Antibody replacements against a PAS domain-containing protein

The target is a PAS domain-containing protein from an Alphaproteobacteria bacterium: MQTGILETPAILKERRLTNRVQKSWSDCADGGLPSWDDIQELDLGADWRSCFAVDLSLSDKFPYFIFLGENLSRLALTYLSDRAHRELTPVDLAVAKMDEAALSRAPVFHGNMLRLPGKRNILFRSVVLPLSENGEDVTHIFGAASGKGA

The starting antibody Fv, with heavy (HC) and light (LC) chains each numbered sequentially, is: VH: EVQLVESGAEVKKPGASVKVSCKASGYTFTNGESHWVRQAPGQRLEWMGWIHIKKDITKYSQKFQDRVTITRDTSASTAYMELSSLRSEDTAIYYCARYPYDDDDDEDYFDFNNELYWGQGTLVTVSS VL: QSALTQPASVSGSPGQSITISCTGTSSDVTFQFSVSWFQQHPGKAPKLMLYDVSTRASGVSSRFSGSKSGNTASLTISGLQAEDEADYYCSSLGMDLTLVFGGGTKLTVL

Here is the predicted structure of the unmutated complex.
């Protein structure tokens, strides 16, 4: 039996961004996959700055972001390679599991160690979450990503 | 505290160039982005471009891309905006505006500061 | 990048509340989560009032509040004072960190 004070989602905050975002995605699912319109109604506060959304139908060779939070934009720019060769950015790693999430129609978590110029190793974590605009197909991916010094 | 101090007012003739400086203090200069915004007398704010200080990557408004150059000198904690081929309609106050970054700690990492700080403005007058 | 639309002017009496709107296009999804508001008195640099839609900048009175509904953000000023008479600009920060401003709204306190 609980102590006499009921804990609510608003009182307890999950430390890990990817878990908080996945939970919010799960809470707005109603017998199926949420739409991007459903996701936009969430009250994620400052967490929106580390979130993204991809339109899979417009994503040919590269992800087509319909939303990219400014923490991720700045992270990609700050750690972009100075050379002409294409190197993976933190944003590339954040979306690495989109196809798996679309196929499984379920959340996919991903962790990776980043070696960033002039910085110590970063433990980078992401989650990708399938969305459907028609209730049938996975049409979009919603997600979040964060890093912490190792 | 973050402070942005711009260079003094300038009077220029049509066809000349102007270079406005913006010295930053109160944060780590290299982990920020610097924007330039102008305002002609009685007119709205108009974005001109930005520079990522660390990577020396720039992006310019389509309107200004032919005439504007944004640079920085990290040893002087200073960003610069140069506008060439000046015309009378370039008479305006030129502001620097900054988003300072702070990524030195491991408190959920890269939680970049979203407060935009402004310099005092530099009046550039273009007249014959 | 798309323009942000603000009314050209609004007015109110001391003690009243007023609201200034800022509407982005439906294609500018990032606008919904990155709106800032600036106050500018004549001859002065803009001053940040709100960012991230509703977060007050340091030192800004609680009389200033922000909200959004769809592609429309709102700045509300309660308990109007004569010193609130100024131009007010909204802005958004795009995915490529391009900064877009609204046209500005002149607030007159009668």
């Amino acid at each position: 039996m609980q102590t006499g004070i009921l804990e609510t989602p608003a009182i307890l905050k999950e430390r890990r961004l990817t878990n908080r975002v996945q939970k919010s995605w799960s809470d707005c699912a109603d017998g199926g996959l949420p739409s991007w319109d459903d996701i936009q109604e969430l009250d994620l506060g400052a967490d929106w700055r580390s979130c993204f959304a991809v339109d899979l139908s417009l994503s040919d060779k590269f992800p087509y972001f319909i939303f990219l939070g400014e923490n991720l934009s700045r992270l990609a720019l700050t750690y972009l390679s100075d050379r002409a060769h294409r190197e993976l950015t933190p944003v590339d790693l954040a979306v690495a599991k989109m196809d798996e999430a679309a196929l499984s129609r379920a959340p996919v978590f991903h962790g990776n160690m980043l070696r960033l110029p002039g910085k110590r190793n970063i433990l980078f974590r992401s989650v990708v979450l399938p969305l459907s605009e028609n209730g049938e197909d996975v049409t979009h991916i919603f997600g979040a990503a964060s890093g912490k010094g190792a | 505290e973050v402070q942005l101090v711009e260079s003094g007012a300038e009077v220029k003739k049509p066809g000349a160039s102007v270079k406005v400086s913006c010295k930053a203090s109160g944060y780590t200069f290299t982990n920020g982005e610097s924007h330039w915004v102008r305002q002609a007398p009685g007119q709205r704010l108009e974005w001109m471009g930005w520079i990522h200080i660390k990577k020396d990557i720039t992006k310019y408004s389509q309107k200004f891309q032919d005439r504007v150059t944004i640079t920085r000198d990290t040893s002087a904690s200073t960003a610069y905006m140069e506008l060439s081929s000046l015309r009378s309609e370039d008479t305006a106050i030129y502001y620097c505006a900054r988003y300072p970054y702070d990524d030195d700690d491991d408190e959920d990492y890269f939680d970049f500061n979203n407060e935009l700080y402004w310099g005092q403005g530099t009046l550039v007058t273009v007249s014959s | 990048q798309s323009a942000l639309t603000q009314p050209a002017s609004v007015s109110g009496s001391p003690g009243q509340s007023i609201t200034i709107s800022c509407t982005g296009t439906s294609s500018d999804v990032t606008f919904q989560f990155s709106v800032s508001w600036f106050q500018q008195h004549p001859g002065k640099a803009p001053k940040l009032m709100l960012y991230d839609v509703s977060t007050r900048a340091s030192g800004v009175s609680s009389r200033f509040s922000g909200s959004k509904s769809g592609n429309t953000a709102s700045l509300t000023i309660s308990g109007l004072q004569a010193e609130d008479e100024a131009d007010y600009y909204c802005s958004s920060l795009g995915m490529d960190l391009t900064l877009v401003f609204g046209g500005g709204t002149k607030l007159t306190v009668l």

All structures and binding effects here are model predictions, so experiments might show something different.

Problem: In step 1, how is the predicted favourability of binding affected by Y to I at HC position 99 and F to G at LC position 33?

Solution: It drops sharply, and the complex cannot be modelled reliably. In the baseline, HC Y99 rests against target R74 and LC F33 against target W48 and F67. Glycine has no side chain to cover those aromatic rings, though either replacement could be responsible.

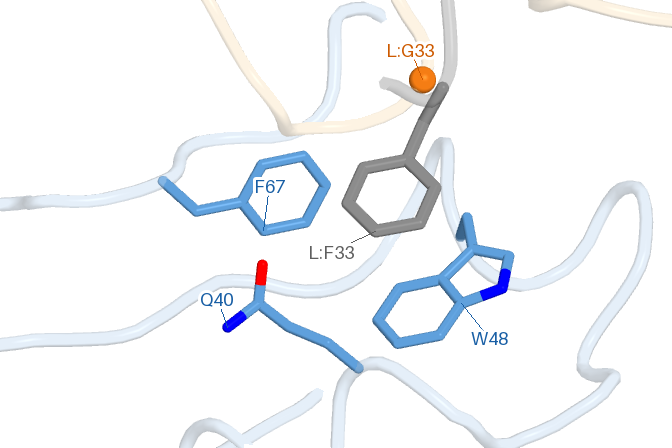
F to G at LC position 33 near target Q40, W48 and F67, with the old side chain gray, the new residue orange and the target blue. These views use one predicted model apiece and draw its polar contacts as dashes; the text goes by what most predictions agree on, which may be fewer bonds.

Problem: Do E to D at HC position 33, T to R at LC position 30 and F to K at LC position 31 make the modelled binder stickier?

Solution: No, much less sticky. HC D33 keeps the salt bridge to target R74. LC R30, replacing a marginal contact, hydrogen-bonds to target Q40, while LC K31 newly reaches target F67. However, LC Q32 loses its own bond to Q40 and LC M95 leaves target F65, so the new contacts may displace useful ones.

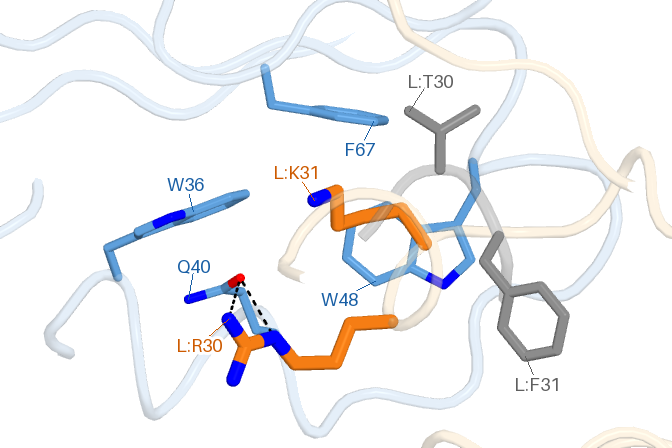
LC replacements T to R at 30 and F to K at 31, with target W36, Q40, W48 and F67.

Problem: Should K to F at HC position 55 with M to S at LC position 95 count as a predicted gain of binding?

Solution: No, it loses binding. HC F55 still touches target T78 but cannot form lysine's salt bridge to target D82, and HC H52 loses its hydrogen bond to T78. LC S95 keeps the backbone bond to target S73 but gives up methionine's hydrophobic contact with target F65, F67 and L68. Both sites plausibly contribute.

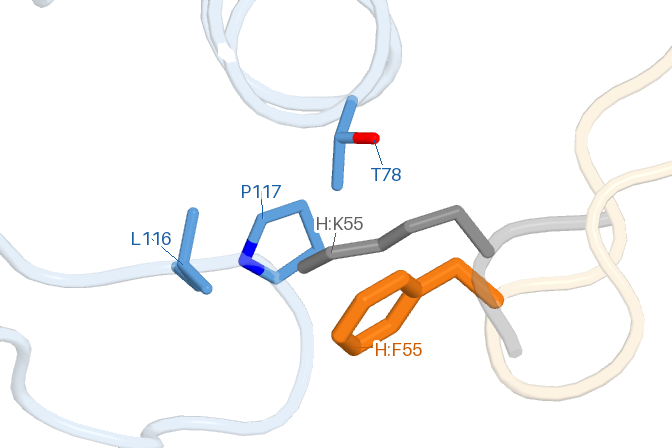
K to F at HC position 55, with target T78, L116 and P117.

Problem: Do E to D at HC position 33, F to K at LC position 31 and F to P at LC position 33 make a weaker or stronger partner?

Solution: Far weaker, the prediction suggests, with no dependable binding arrangement. The replacements shorten the acid paired with target R74, add a charge at a position without steady contact, and change the ring against target W48 and F67. Their effects cannot be separated.

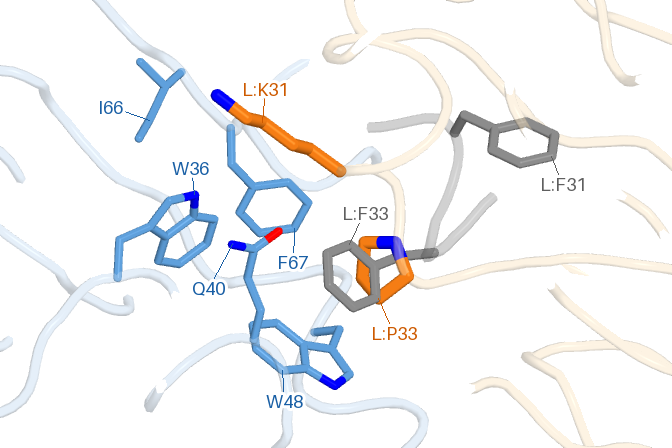
LC replacements F to K at 31 and F to P at 33, with target W36, Q40, W48 and F67.

Problem: How is the computed favourability of binding affected by D to K at HC position 104, D to H at HC position 108 and M to W at LC position 95?

Solution: It goes down. HC position 104 has no steady contact either way, and HC 108 loses only a glancing touch on target G147. LC W95 retains target L68 and S73 but loses F65 and F67, suggesting that flexible methionine fits this patch better than a rigid double ring.

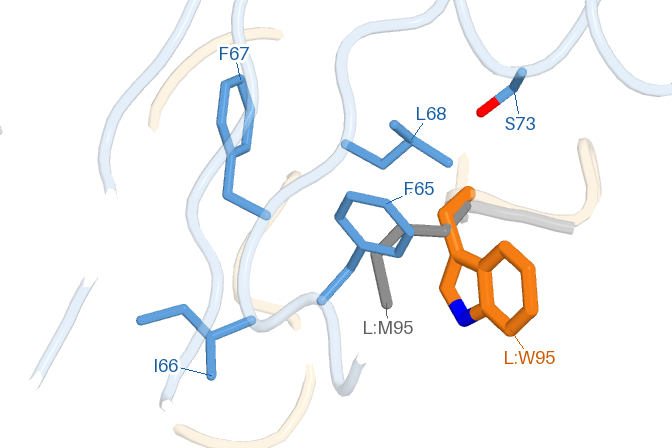
M to W at LC position 95, with target F65, F67, L68 and S73.

Problem: Are E to D at HC position 33 and N to Y at HC position 114 expected to make the binder stickier?

Solution: No, far less sticky. HC D33 still pairs with target R74. HC Y114 lies against target R49, E70 and R74, trading asparagine's hydrogen bonds to E70 and R74 for bonds to target N71. HC F110 gains contacts, but HC F112, LC V29 and LC M95 lose target L75, W36 and F65 respectively. The bulky tyrosine may unsettle the fit, or the shorter acid may be at fault.

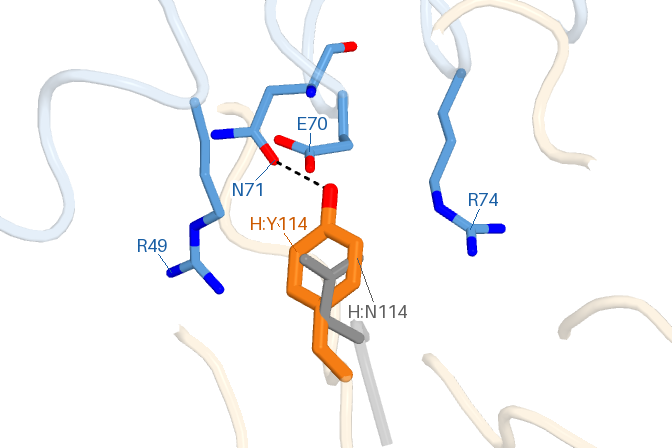
N to Y at HC position 114, with target R49, E70, N71 and R74.

Problem: Is D to S at HC position 103 with M to S at LC position 95 a gain-of-binding variant in the model?

Solution: No, it loses heavily, and its placement on the target is uncertain. Serine can neither replace HC D103's salt bridge to target K119 nor span target F65, F67 and L68 like LC M95. As in step 3, removing a charge pair and hydrophobic contact together seems costly.

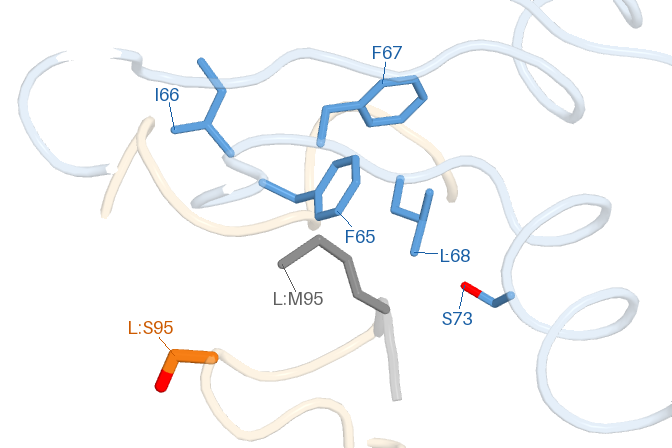
M to S at LC position 95, with target F65, F67, L68 and S73.

Problem: Do E to W at HC position 33, D to Y at HC position 106 and M to Y at LC position 95 give a weaker or stronger partner?

Solution: Much weaker, by prediction, and no trustworthy complex emerges. Tryptophan removes the charge facing target R74, and LC Y95 again puts a ring where methionine fits. These seem likelier causes than the change to HC D106, which only grazes target R120.

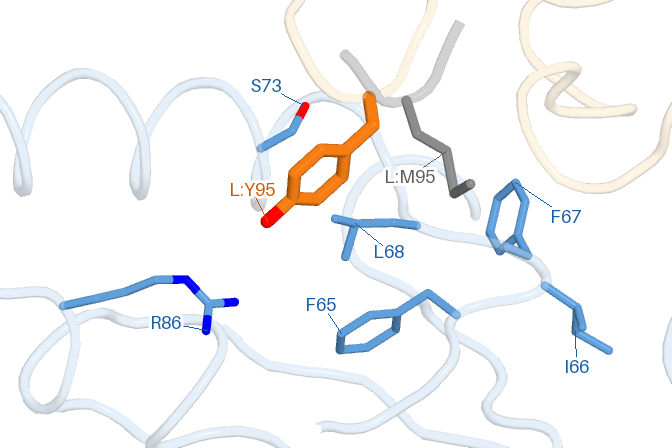
M to Y at LC position 95, with target F65, F67, L68 and S73.

Problem: What happens to the predicted favourability of binding with Y to M at HC position 109, V to W at LC position 29 and L to D at LC position 93?

Solution: It falls steeply, leaving the binding mode unresolved. In the baseline, HC Y109 lies on target S146 and G147, LC V29 meets target W36 and F67, and LC L93 brushes target E70 and R74. Tryptophan might crowd its site and aspartate might repel E70, but neither is tested alone.

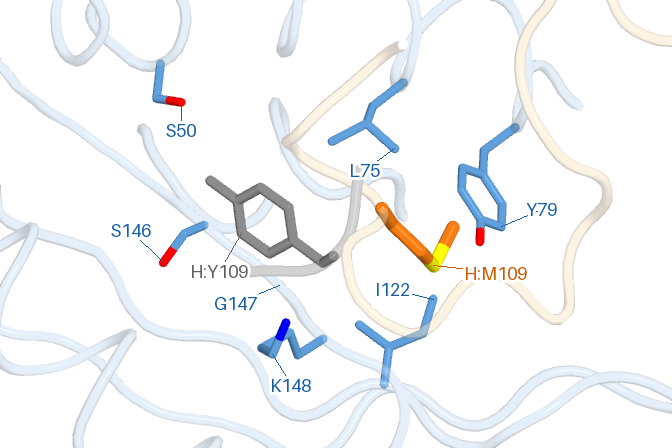
Y to M at HC position 109, with target Y79, I122, S146 and G147.

Problem: Do E to Y at HC position 33 and T to F at LC position 30 make the modelled binder stickier?

Solution: No, much less sticky, with no convincing fit. Tyrosine cannot form the salt bridge to target R74. LC T30 only skims target F67 and L68, and any benefit from a larger hydrophobic group there does not show in this pairing.

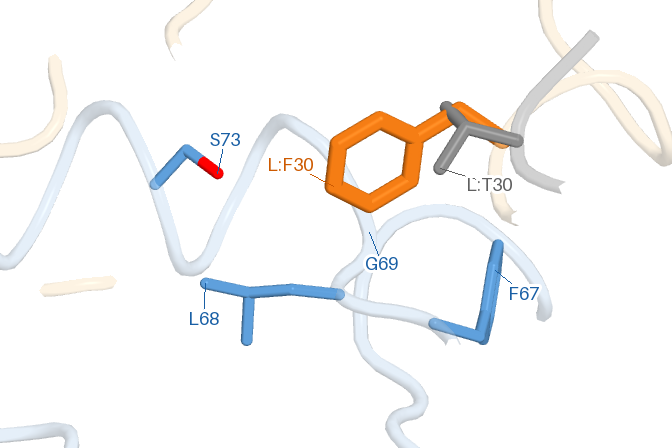
T to F at LC position 30, with target F67, L68 and S73.

Problem: Should E to Q at HC position 33, F to K at HC position 112 and Q to Y at LC position 32 be considered a predicted gain?

Solution: No, a large loss, and the model cannot settle on a complex. HC F112 normally nestles against target N71, R74 and L75. Adding a positive charge there while neutralising HC E33 probably makes R74 hard to accommodate. LC Q32's hydrogen bond to target Q40 is also at risk.

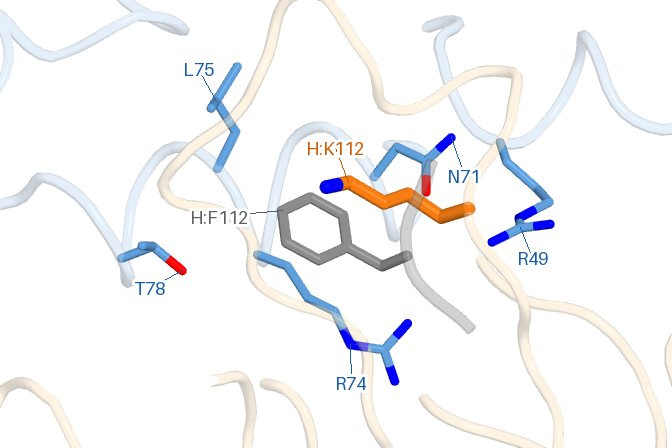
F to K at HC position 112, with target N71, R74 and L75.

Problem: Is the variant with D to K at HC position 104 and F to W at HC position 112 a weaker or stronger partner?

Solution: Apparently neither, in the model, so the baseline stays. HC K104 again finds no steady partner. HC W112 preserves the contacts with target N71, R74 and L75 and adds a backbone hydrogen bond to target R49, while HC F110 reaches target F124. A larger aromatic seems tolerated here without clear benefit.

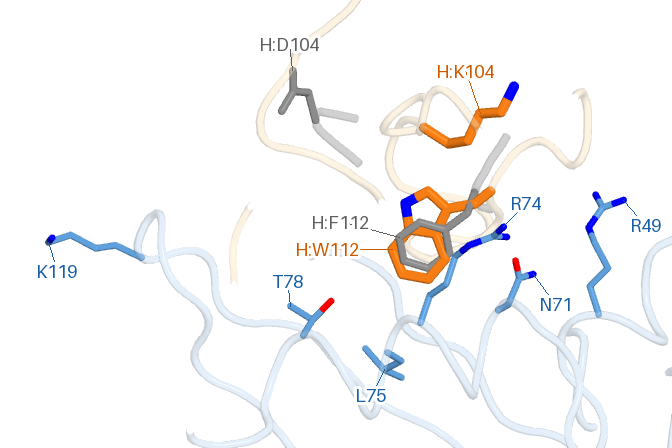
HC replacements F to W at 112 and D to K at 104, with target R49, N71, R74, L75 and K119.

Problem: How is the computed favourability of binding affected by Y to K at HC position 99 and F to A at HC position 110?

Solution: It is essentially unaffected, and the baseline stays. HC K99 puts a like charge near target R74, and HC A110 gives up contact with target L75, Y79, I122 and G147. The binder shifts, losing hydrogen bonds to target T78 and R74. These contacts do not explain the neutral outcome.

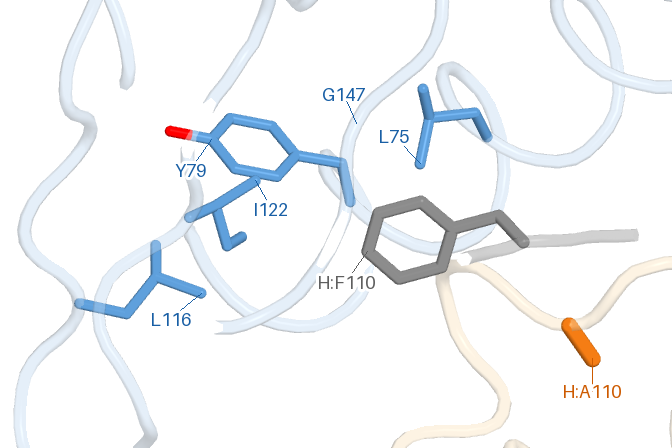
F to A at HC position 110, with target L75, Y79, I122 and G147.

Problem: Are E to D at HC position 107 and F to P at LC position 33 expected to make the binder stickier?

Solution: Yes, stickier, and both enter the baseline. HC D107 forms a salt bridge to target R120 where glutamate had no steady contact. LC P33 keeps target W48 and F67 covered. LC F31 now meets target W36 and Q40, which LC V29 and Q32 release, while HC F110 gains target F124 and LC L97 loses target L77. Proline may reshape its loop usefully, though the credit cannot be divided. Its presence here suggests that step 4 suffered from the accompanying replacements.

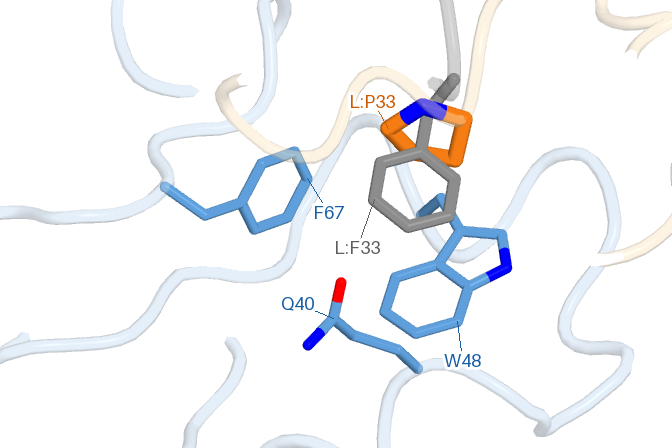
F to P at LC position 33, with target Q40, W48 and F67.

Problem: On this baseline, is E to D at HC position 33 with T to R at LC position 30 a predicted gain-of-binding variant?

Solution: No, it loses badly and cannot be positioned with confidence. LC T30 makes only faint contact with target I66, whereas HC E33 pairs with target R74. Every variant with HC D33 fares poorly, hinting that glutamate's length matters, although that replacement never comes alone.

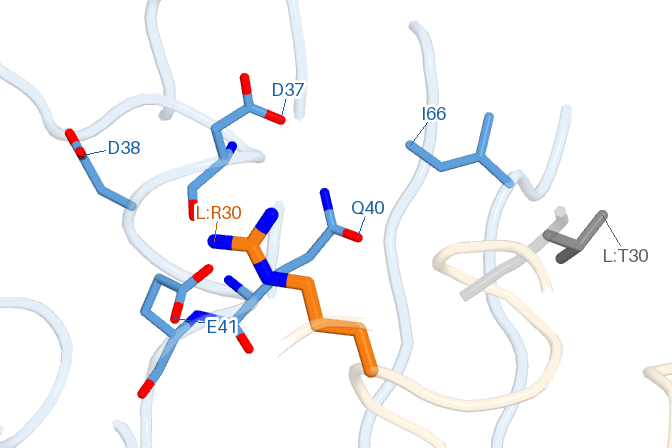
T to R at LC position 30, with target D37, Q40, E41 and I66.

Problem: Do the HC replacements H to F at position 52, Y to V at position 109 and N to T at position 114 make a weaker or stronger partner?

Solution: Stronger, the model suggests, and all three join the baseline. HC F52 trades a hydrogen bond to target T78 for nonpolar contact with it, keeping target L77. HC V109 retains target I122 and adds a backbone-to-backbone hydrogen bond with target G147, perhaps because its smaller side chain allows a closer approach. HC T114 hydrogen-bonds to target R49 instead of E70 and R74, and LC S34 also releases E70. No single replacement can be credited.

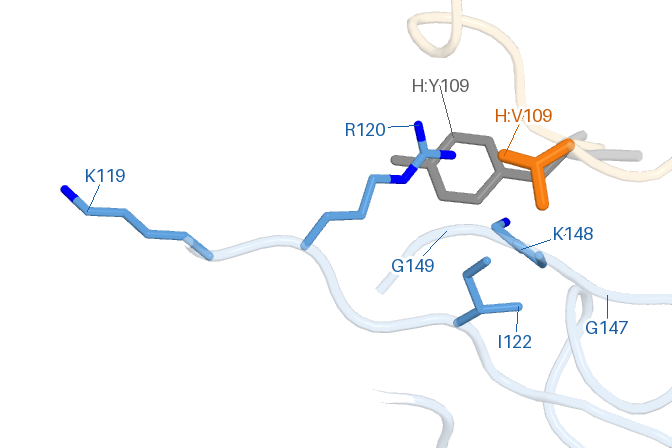
Y to V at HC position 109, with target R120, I122 and G147.

The best design carries HC F52, D107, V109 and T114 with LC P33, and is predicted to bind far better than the start: VH: EVQLVESGAEVKKPGASVKVSCKASGYTFTNGESHWVRQAPGQRLEWMGWIFIKKDITKYSQKFQDRVTITRDTSASTAYMELSSLRSEDTAIYYCARYPYDDDDDDDVFDFNTELYWGQGTLVTVSS VL: QSALTQPASVSGSPGQSITISCTGTSSDVTFQPSVSWFQQHPGKAPKLMLYDVSTRASGVSSRFSGSKSGNTASLTISGLQAEDEADYYCSSLGMDLTLVFGGGTKLTVL

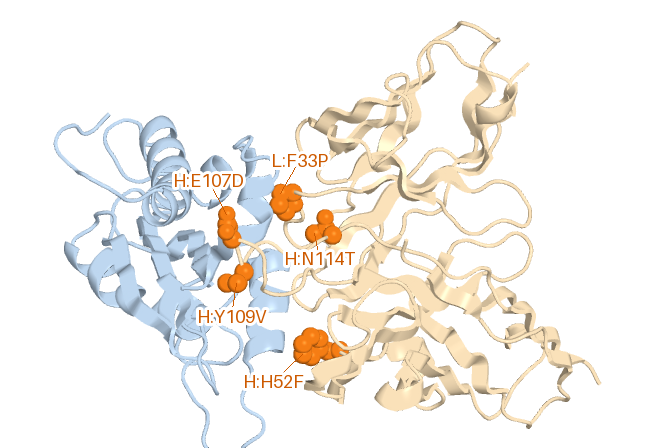
The final complex, with the target pale blue, the binder pale orange and the changed side chains as orange spheres.

The predictions favour surrounding target R74 with glutamate at HC 33 and aromatics at HC 99, 101 and 112, while LC D52 and HC T114 engage target R49. They favour hydrophobic cover elsewhere: LC F31 and P33 on target W48 and F67, flexible LC M95 along target F65 to L68, and HC W50, F52 and I57 on target L77. Compact HC V109 suits target I122 and G147. HC F110 covers target L75, I122 and F124, though step 13 leaves its necessity in doubt. HC D107's salt bridge does not persist in the final model.

The predictions argue against changing HC E33, putting serine or an aromatic at LC 95, or placing glycine at LC 33, lysine at HC 112 or tyrosine at HC 114. Because replacements always come in groups, each of these warnings is an inference.